# Side-chain swaps in a minibinder for a Leuconostoc helix-turn-helix protein

The target is a helix-turn-helix domain-containing protein from Leuconostoc, and the sequence used here may be just one domain of it.

Target sequence: MNRLKELREKQKISLAKLSKILKNKYSQNPSPQTLMRYEKEENQPRTDIFESLADYFDVDPEYLVGWSDIKRKNAQ

The starting design, a helical minibinder of 88 residues: SIPRLIPKLEPALQRAIRAARERPDDPAAAGERDADNVALPVVRSILRRGGESARQELRAVIERLLGSVGPEEAEARSNFERMLAALQ

In silico complex, binder last:
Amino acid sequence: MNRLKELREKQKISLAKLSKILKNKYSQNPSPQTLMRYEKEENQPRTDIFESLADYFDVDPEYLVGWSDIKRKNAQ
Amino acid sequence: SIPRLIPKLEPALQRAIRAARERPDDPAAAGERDADNVALPVVRSILRRGGESARQELRAVIERLLGSVGPEEAEARSNFERMLAALQ
Repeated sequence: MNRLKELREKQKISLAKLSKILKNKYSQNPSPQTLMRYEKEENQPRTDIFESLADYFDVDPEYLVGWSDIKRKNAQ
Repeated sequence: SIPRLIPKLEPALQRAIRAARERPDDPAAAGERDADNVALPVVRSILRRGGESARQELRAVIERLLGSVGPEEAEARSNFERMLAALQ
């Protein structure tokens, strides 16, 4: 399972807030419903949206997809 | 670690190929069919951080996957070809 729900809830933000963040910062337009489907793995985001989510939460992509327990390896 | 990622990557991509072949229009399989959308960033992460052994192992995986897809699976072939090009 991916970590999208976990990361969003740790920041205490709603799906609607995350949708607005993607629109305002990354010019991407997934609806809150679409983000919920990403959290449930009913759909996968397109690669650019996935990379934007990893960037926003400041984690490596393998952590976001749930294949690693290491959030960010050598951010430098 | 990089060695732990490759055993997760290969089955996920195999499931994506199988789901695309067997359930191309099934909404319940969409997440499996589109798994390469999230696998490509992981491949890029391995390329950035991995040593030669990890790159060789990843190349072998992608070559096996590419050999298992036919001309009718154009999107999967294109994705794997891009991954191989990045490993050159």

The site on the target combines helices and loops. The helices supply T47, F50, E51, P61, E62 and V65, while the loops supply the stretch from E41 to R46, along with D60, W67, K73 and N74. The binder's first helix lies against target W67, and its second runs across the site.

All structures and changes in binding described here come from computation rather than measurement. Each variant makes one or more swaps in the parent, meaning the best binder design so far.

## Variant 1: G31->N, D34->R and V38->Q

All three swaps fall in the binder's second helix. G31 shares a backbone hydrogen bond with target E42, D34 rests against target Q44, and V38 sits among target Q44, P45, F50 and V65.

With these swaps installed, the binder is predicted to prove far inferior, so the parent stays. No reliable bound arrangement emerges. A polar glutamine may suit the target's hydrophobic F50 and V65 poorly, but any of the swaps could be responsible.

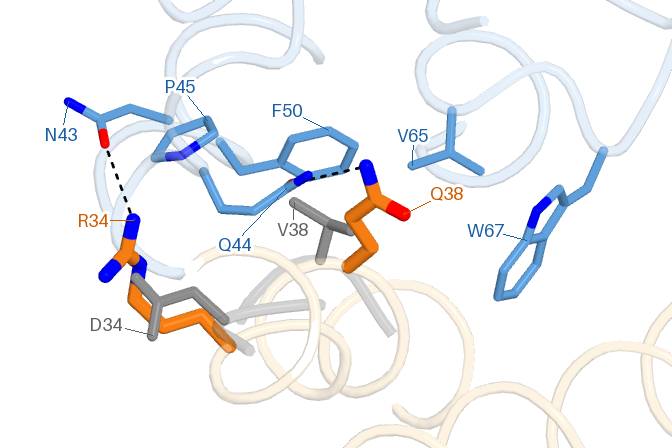
Close-up of V38->Q and D34->R, with old side chains in gray, new ones in orange, and target residues including Q44, F50 and V65 in blue. In every panel, a dashed line is a polar contact in that particular model; the text counts only contacts that most of the models share.

## Variant 2: N37->E and V42->I

In the second helix, binder N37 hydrogen-bonds to the backbone of target P45, leans on R46 and bonds to T47 through its own backbone. Binder V42 touches target E62 and W67.

According to the structural model, this pair decreases binding to the target, and it is dropped. E37 adds hydrogen bonds to target T47 but loses the one to P45, while I42 additionally reaches target P61 and V65. Glutamate cannot donate a hydrogen bond as asparagine does, which may outweigh the added contacts, though isoleucine's bulk could also contribute.

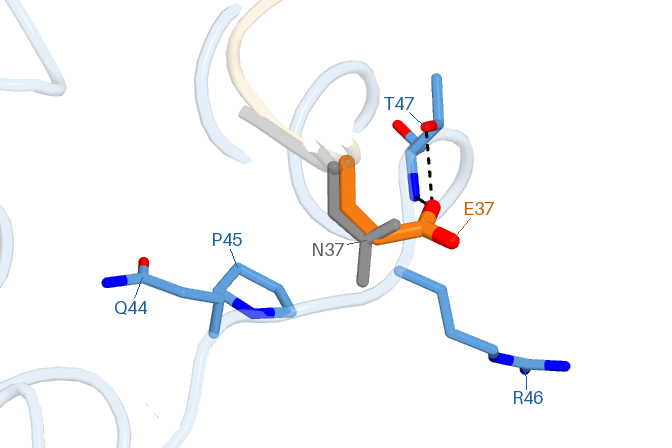
N37->E beside target Q44, P45, R46 and T47.

## Variant 3: L5->K

L5, in the binder's first helix, lies against target E62 and W67.

Once the L5->K variant is adopted, the binder is expected to bind far more loosely, so the parent keeps leucine. The variant cannot be placed on the target with confidence. Although lysine could in principle pair with E62, leucine's hydrophobic contact with the tryptophan ring probably matters more.

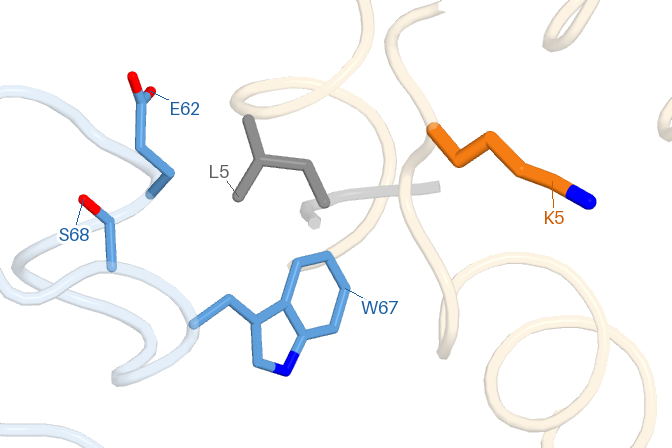
L5->K laid onto the parent's pose, near target E62, W67 and S68.

## Variant 4: V38->M

Binder V38 nestles among target Q44, P45, F50 and V65.

With V38->M installed, the design is predicted to be a much poorer binder, and valine stays. There is no trustworthy complex to inspect. Since methionine is also hydrophobic, the likely issue is shape: a long, flexible chain may not fit where a compact, branched one does.

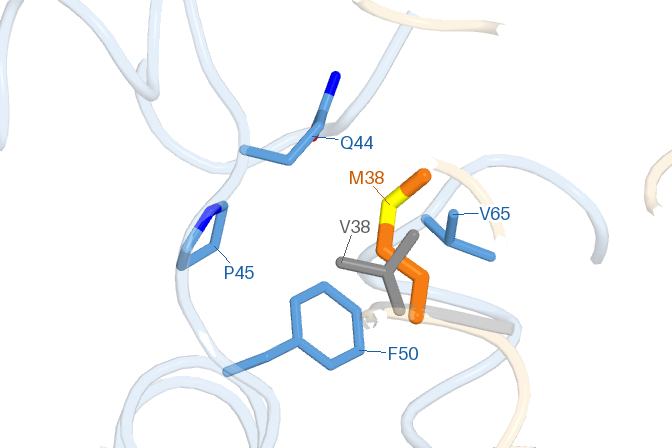
V38->M among target Q44, P45, F50 and V65.

## Variant 5: A12->V, N37->D and V38->P

A12, in the binder's first helix, touches target W67. Binder N37 hydrogen-bonds to target P45 and T47, and its neighbour V38 covers target F50 and V65.

According to the structural model, these swaps sharply decrease binding, and none is kept. The binder's placement becomes uncertain. Proline tends to disrupt helices, aspartate lacks asparagine's hydrogen-bond donor, and valine needs more room than alanine, so several causes are plausible.

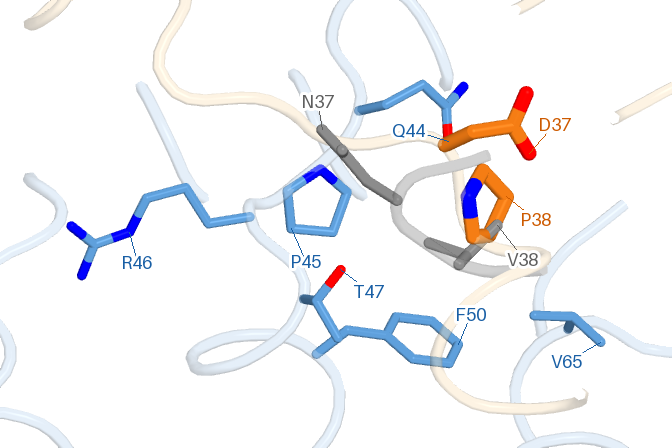
V38->P and N37->D, with target residues including P45, T47, F50 and V65.

## Variant 6: P41->A and R44->M

In the second helix, binder P41 contacts target T47, F50, E51 and P61, and binder R44 forms a salt bridge with target E51.

Once these swaps are made, the binder is predicted to bind about as before, and the parent stays. A41 retains only the F50 contact, and M44 just grazes E51. Meanwhile, binder V42 and S45 settle against target P61, and binder R49 no longer holds its charge close to target K73. These adjustments may offset the losses, or the lost contacts may contribute little.

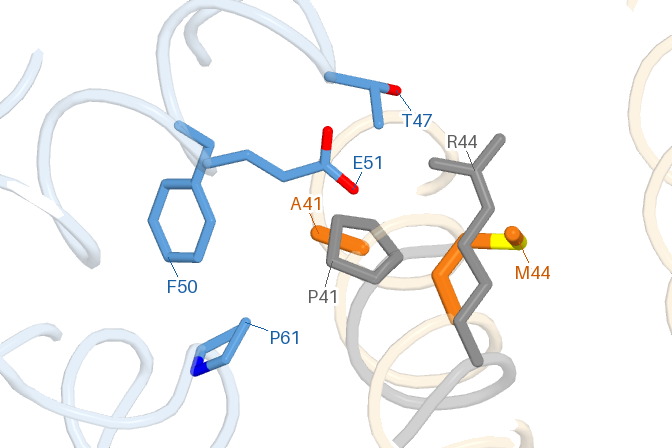
P41->A and R44->M facing target T47, F50, E51 and P61.

## Variant 7: A30->L, N37->T and S45->T

Along the second helix, binder A30 brushes target E42 and N43. Binder N37 engages target P45, R46 and T47, and binder S45 hydrogen-bonds to target E62.

With this trio installed, the binder is expected to prove inferior, so it is set aside. Both threonines preserve the hydrogen bonds, L30 meets target N43, and binder L40 reaches target T47. However, T37 loses contact with target R46, and binder R49 loses its salt bridge to target E62. Those losses may explain the decline, though no single swap can be blamed.

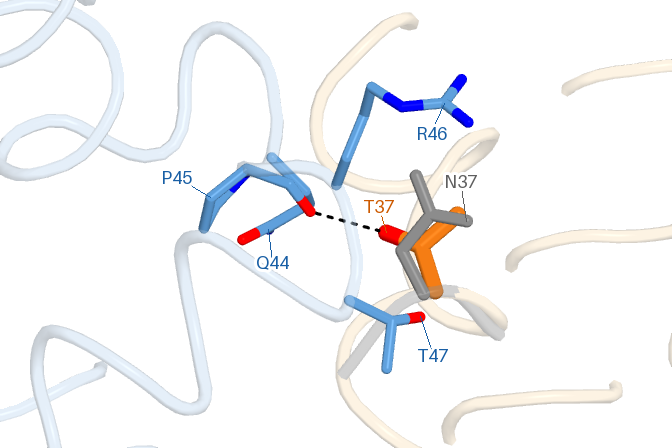
N37->T beside target Q44, P45, R46 and T47.

## Variant 8: K8->E

K8, in the binder's first helix, lies along target W67.

According to the structural model, K8->E leaves binding essentially unaffected, and the parent keeps lysine. E8 still touches W67, and binder V42 gains contact with target P61. Tolerance of a charge reversal suggests that the contact relies on the hydrocarbon stem both side chains share.

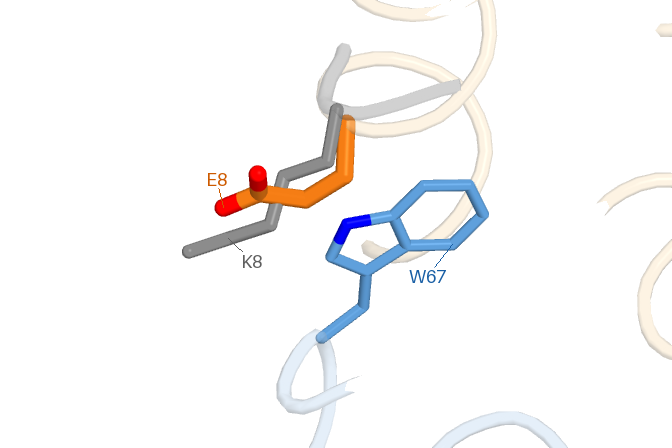
K8->E next to target W67.

## Variant 9: G31->V, R49->H and G67->A

Binder G31 makes a backbone hydrogen bond with target E42. Farther along the second helix, R49 forms a salt bridge with target E62 but also touches the similarly charged target K73. Binder G67, in the third helix, has no lasting target contact.

Once this variant is adopted, the binder is predicted to bind more tightly, and it becomes the parent. V31 lies against target E41, E42 and N43 in place of the backbone bond. H49 gives up the salt bridge, touches target K73 and hydrogen-bonds to N74. Binder V42 gains target P61, while binder V38 loses target P45. Better loop coverage, less charge repulsion and a helix steadied by alanine could each help.

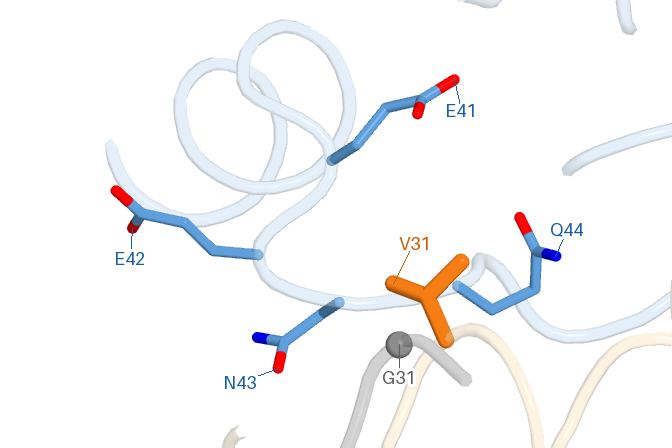
G31->V against target E41, E42, N43 and Q44.

## Variant 10: Q14->R and H49->R

Q14, in the binder's first helix, makes no persistent contact with the target. Binder H49 touches target K73 and hydrogen-bonds to N74.

With both arginines installed, the binder is predicted to prove roughly equivalent, so the parent is unchanged. R49 forms salt bridges with target D60 and E62 but again sits near the positive K73, so attraction and repulsion may balance. Unless R14 masks a difference, histidine is probably not the main source of the previous gain.

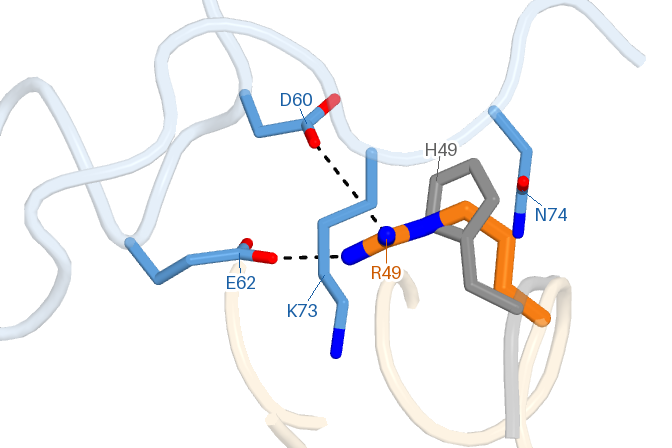
H49->R with target D60, E62, K73 and N74.

## Variant 11: V31->R and N37->D

Binder V31 covers target E41, E42 and N43, while binder N37 hydrogen-bonds to target P45 and T47.

According to the structural model, this pair greatly decreases binding, and it is discarded. No dependable pose shows whether arginine reaches the loop's glutamates. As in variant 5, aspartate cannot donate a hydrogen bond to the backbone of target P45, but crowding by R31 is also possible.

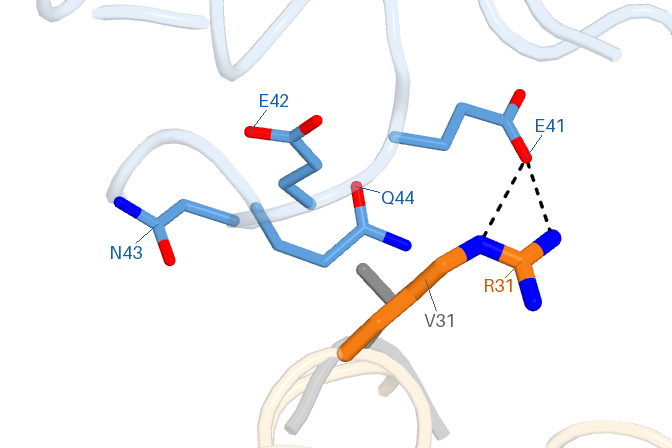
V31->R beside target E41, E42, N43 and Q44.

## Variant 12: V42->Y

Binder V42 fits between target P61, E62 and W67.

Once tyrosine takes this position, the binder is expected to hold the target far more loosely, so valine remains. The modelled binder finds no convincing placement. The likeliest explanation is that the aromatic ring is too large for the space and keeps the second helix from seating.

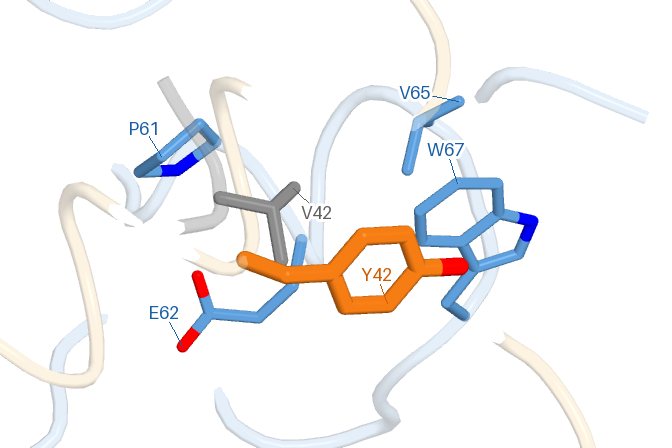
V42->Y laid onto the parent's pose, with target P61, E62, V65 and W67.

## Variant 13: L5->R

In the current parent, L5 still rests on target E62 and W67.

With L5->R installed, the binder is predicted to prove far inferior, and the swap is dropped. Its bound position is unresolved. Arginine echoes lysine here, strengthening the inference that a positive charge near target E62 cannot replace hydrophobic packing against W67.

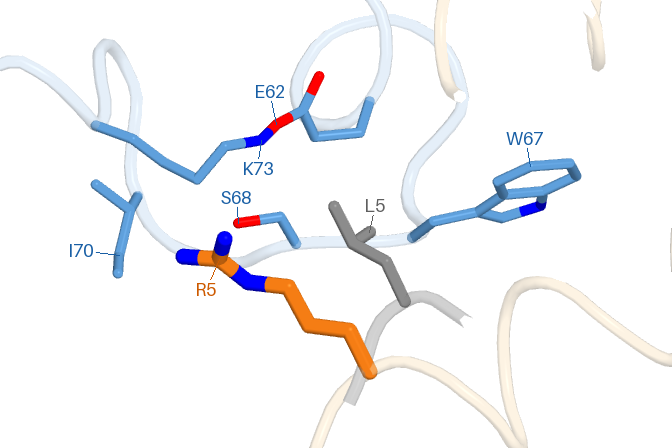
L5->R near target E62, W67, S68, I70 and K73.

## Variant 14: F80->L

F80 belongs to the binder's fourth helix and has no sustained contact with the target.

According to the structural model, F80->L increases binding, and this variant becomes the parent. L80 also stays out of the interface, and binder H49 loses its hydrogen bond and packing with target N74. The contacts do not explain the gain. Leucine may help the binder's own helices fit together, but that is conjecture.

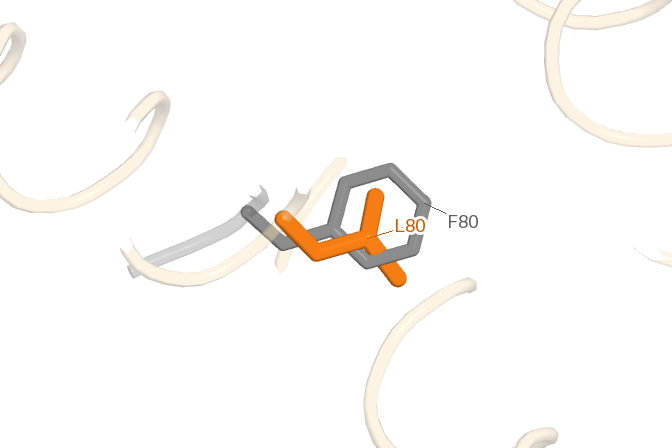
F80->L, with no target residue close enough to be drawn.

## Variant 15: L9->H and V31->L

L9, in the binder's first helix, presses on target W67. In this parent, V31 touches the target loop from E41 through Q44.

Once both swaps are made, the binder is predicted to bind much more loosely, and the parent stands. The complex is too uncertain to show new contacts. The more polar histidine may cover W67 poorly, or the longer leucine may crowd the loop, and the two effects cannot be separated.

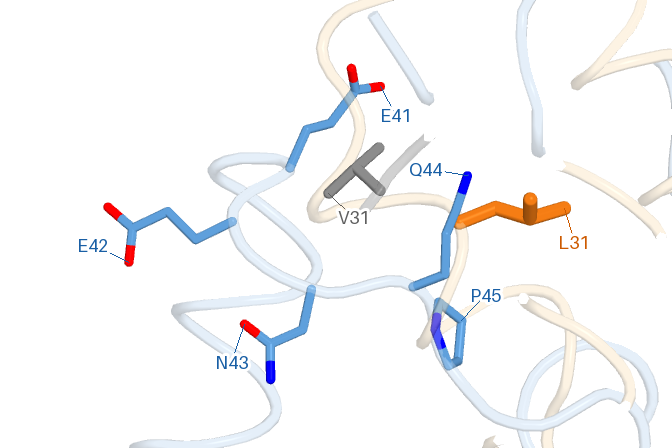
V31->L laid onto the parent's pose, beside target E41 through P45.

## Variant 16: L5->K

This swap recurs in a parent that now carries V31, H49, A67 and L80. Binder L5 contacts target E62 and W67 as before.

With lysine installed, the design is again expected to be a far weaker binder, and leucine is retained. Once more there is no credible bound pose. The gains elsewhere apparently cannot make up for losing this hydrophobic contact.

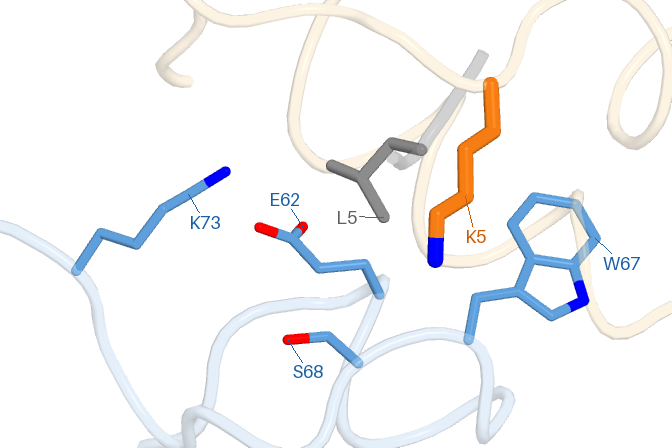
L5->K laid onto the parent's pose, with target E62, W67, S68 and K73.

## Variant 17: P7->A and D36->F

P7, in the binder's first helix, has no regular partner on the target. D36, in the second, only skims target T47.

According to the structural model, this pair increases binding, and both swaps pass into the new parent. A7 remains off the interface, F36 still only skims T47, and binder V31 loses contact with target Q44, so the contacts offer no explanation. Proline and aspartate both favor helices poorly, and replacing either might steady the binder's fold.

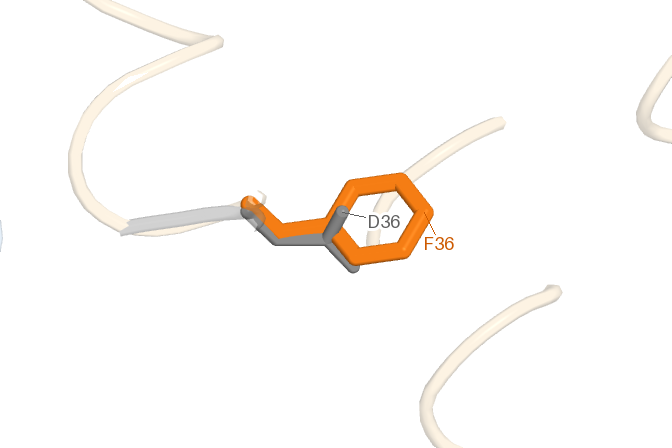
D36->F, with no target residue near enough to be drawn.

## Variant 18: I2->Y, L5->V and V42->Y

In the binder's first helix, I2 lightly brushes target K73, and L5 meets target E62 and W67. Binder V42 sits against target P61, E62 and W67.

Once these swaps are introduced, the binder is predicted to bind far more loosely, and none carries forward. No well-defined complex appears. V42->Y causes a large predicted loss alone in variant 12 and may suffice here, so little can be inferred about the other swaps.

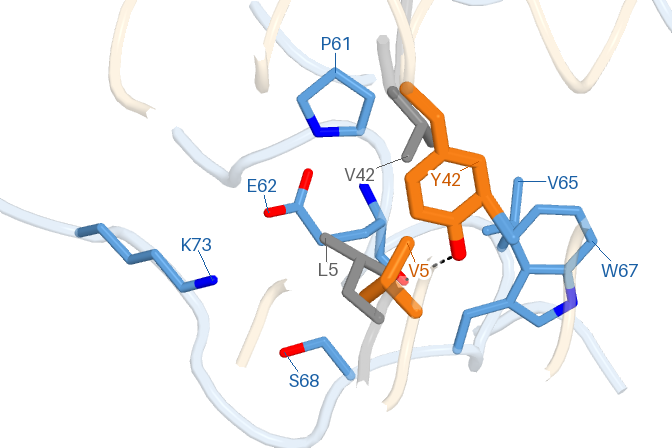
V42->Y and L5->V, with target residues including P61, E62, V65 and W67.

## Variant 19: A12->M and R48->M

Binder A12 touches target W67, while R48, in the binder's second helix, has no consistent target contact.

With both methionines installed, the binder is predicted to prove inferior, so the parent stays. M12 still contacts W67, and binder V31 trades target E41 for Q44. The larger side chain at position 12 may nudge the binder out of place, although an indirect effect of losing R48 cannot be excluded.

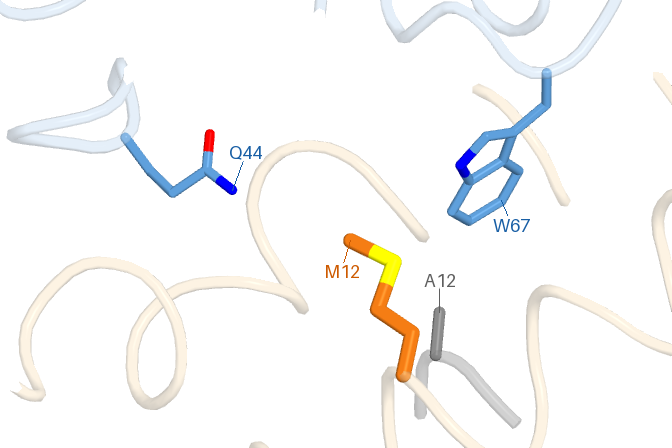
A12->M with target Q44 and W67.

## The final design

The best design is variant 17, which is predicted to bind far better than the start. It carries G31->V, R49->H and G67->A from variant 9, F80->L from variant 14, and its own P7->A and D36->F.

Final sequence: SIPRLIAKLEPALQRAIRAARERPDDPAAAVERDAFNVALPVVRSILRHGGESARQELRAVIERLLASVGPEEAEARSNLERMLAALQ

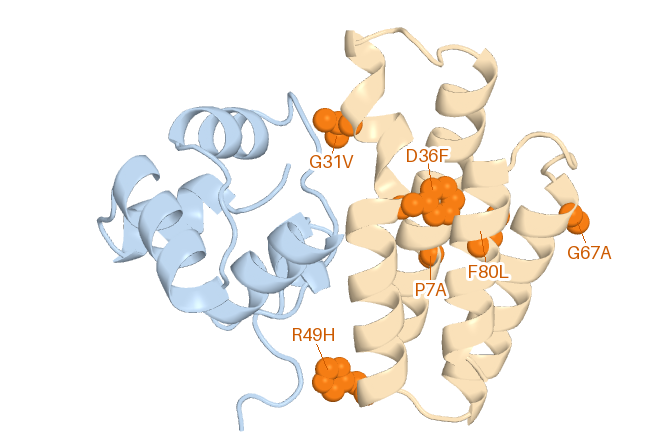
The whole final complex, with the target in pale blue, the binder in pale orange and the side chains that differ from the start as orange spheres.

## What this target wants from a binder

The final interface is modelled with confidence, and the predictions favor hydrophobic cover for target W67, supplied by binder L5, L9, A12 and V42 together with the stem of K8. Leucine at position 5 is especially well supported, whereas position 8 accepts either charge.

Along the binder's second helix, they favor compact valines at position 38, against target F50 and V65, and at position 42, against target P61, E62 and W67. Asparagine at 37 appears suited to the backbone of target P45, and valine at 31 to the target's E41 to N43 loop, though neither position is varied alone. Binder S45 supplies a hydroxyl to target E62. Binder positions 41, 44 and 49 seem more forgiving, and their contacts can change with little predicted effect. Swaps away from the interface can help too, as F80->L shows.

The predictions argue against a positive charge at binder position 5, methionine at 38 and tyrosine at 42. With less certainty, they also disfavor replacing N37, placing a polar residue or proline at 38, putting histidine at 9, or enlarging A12.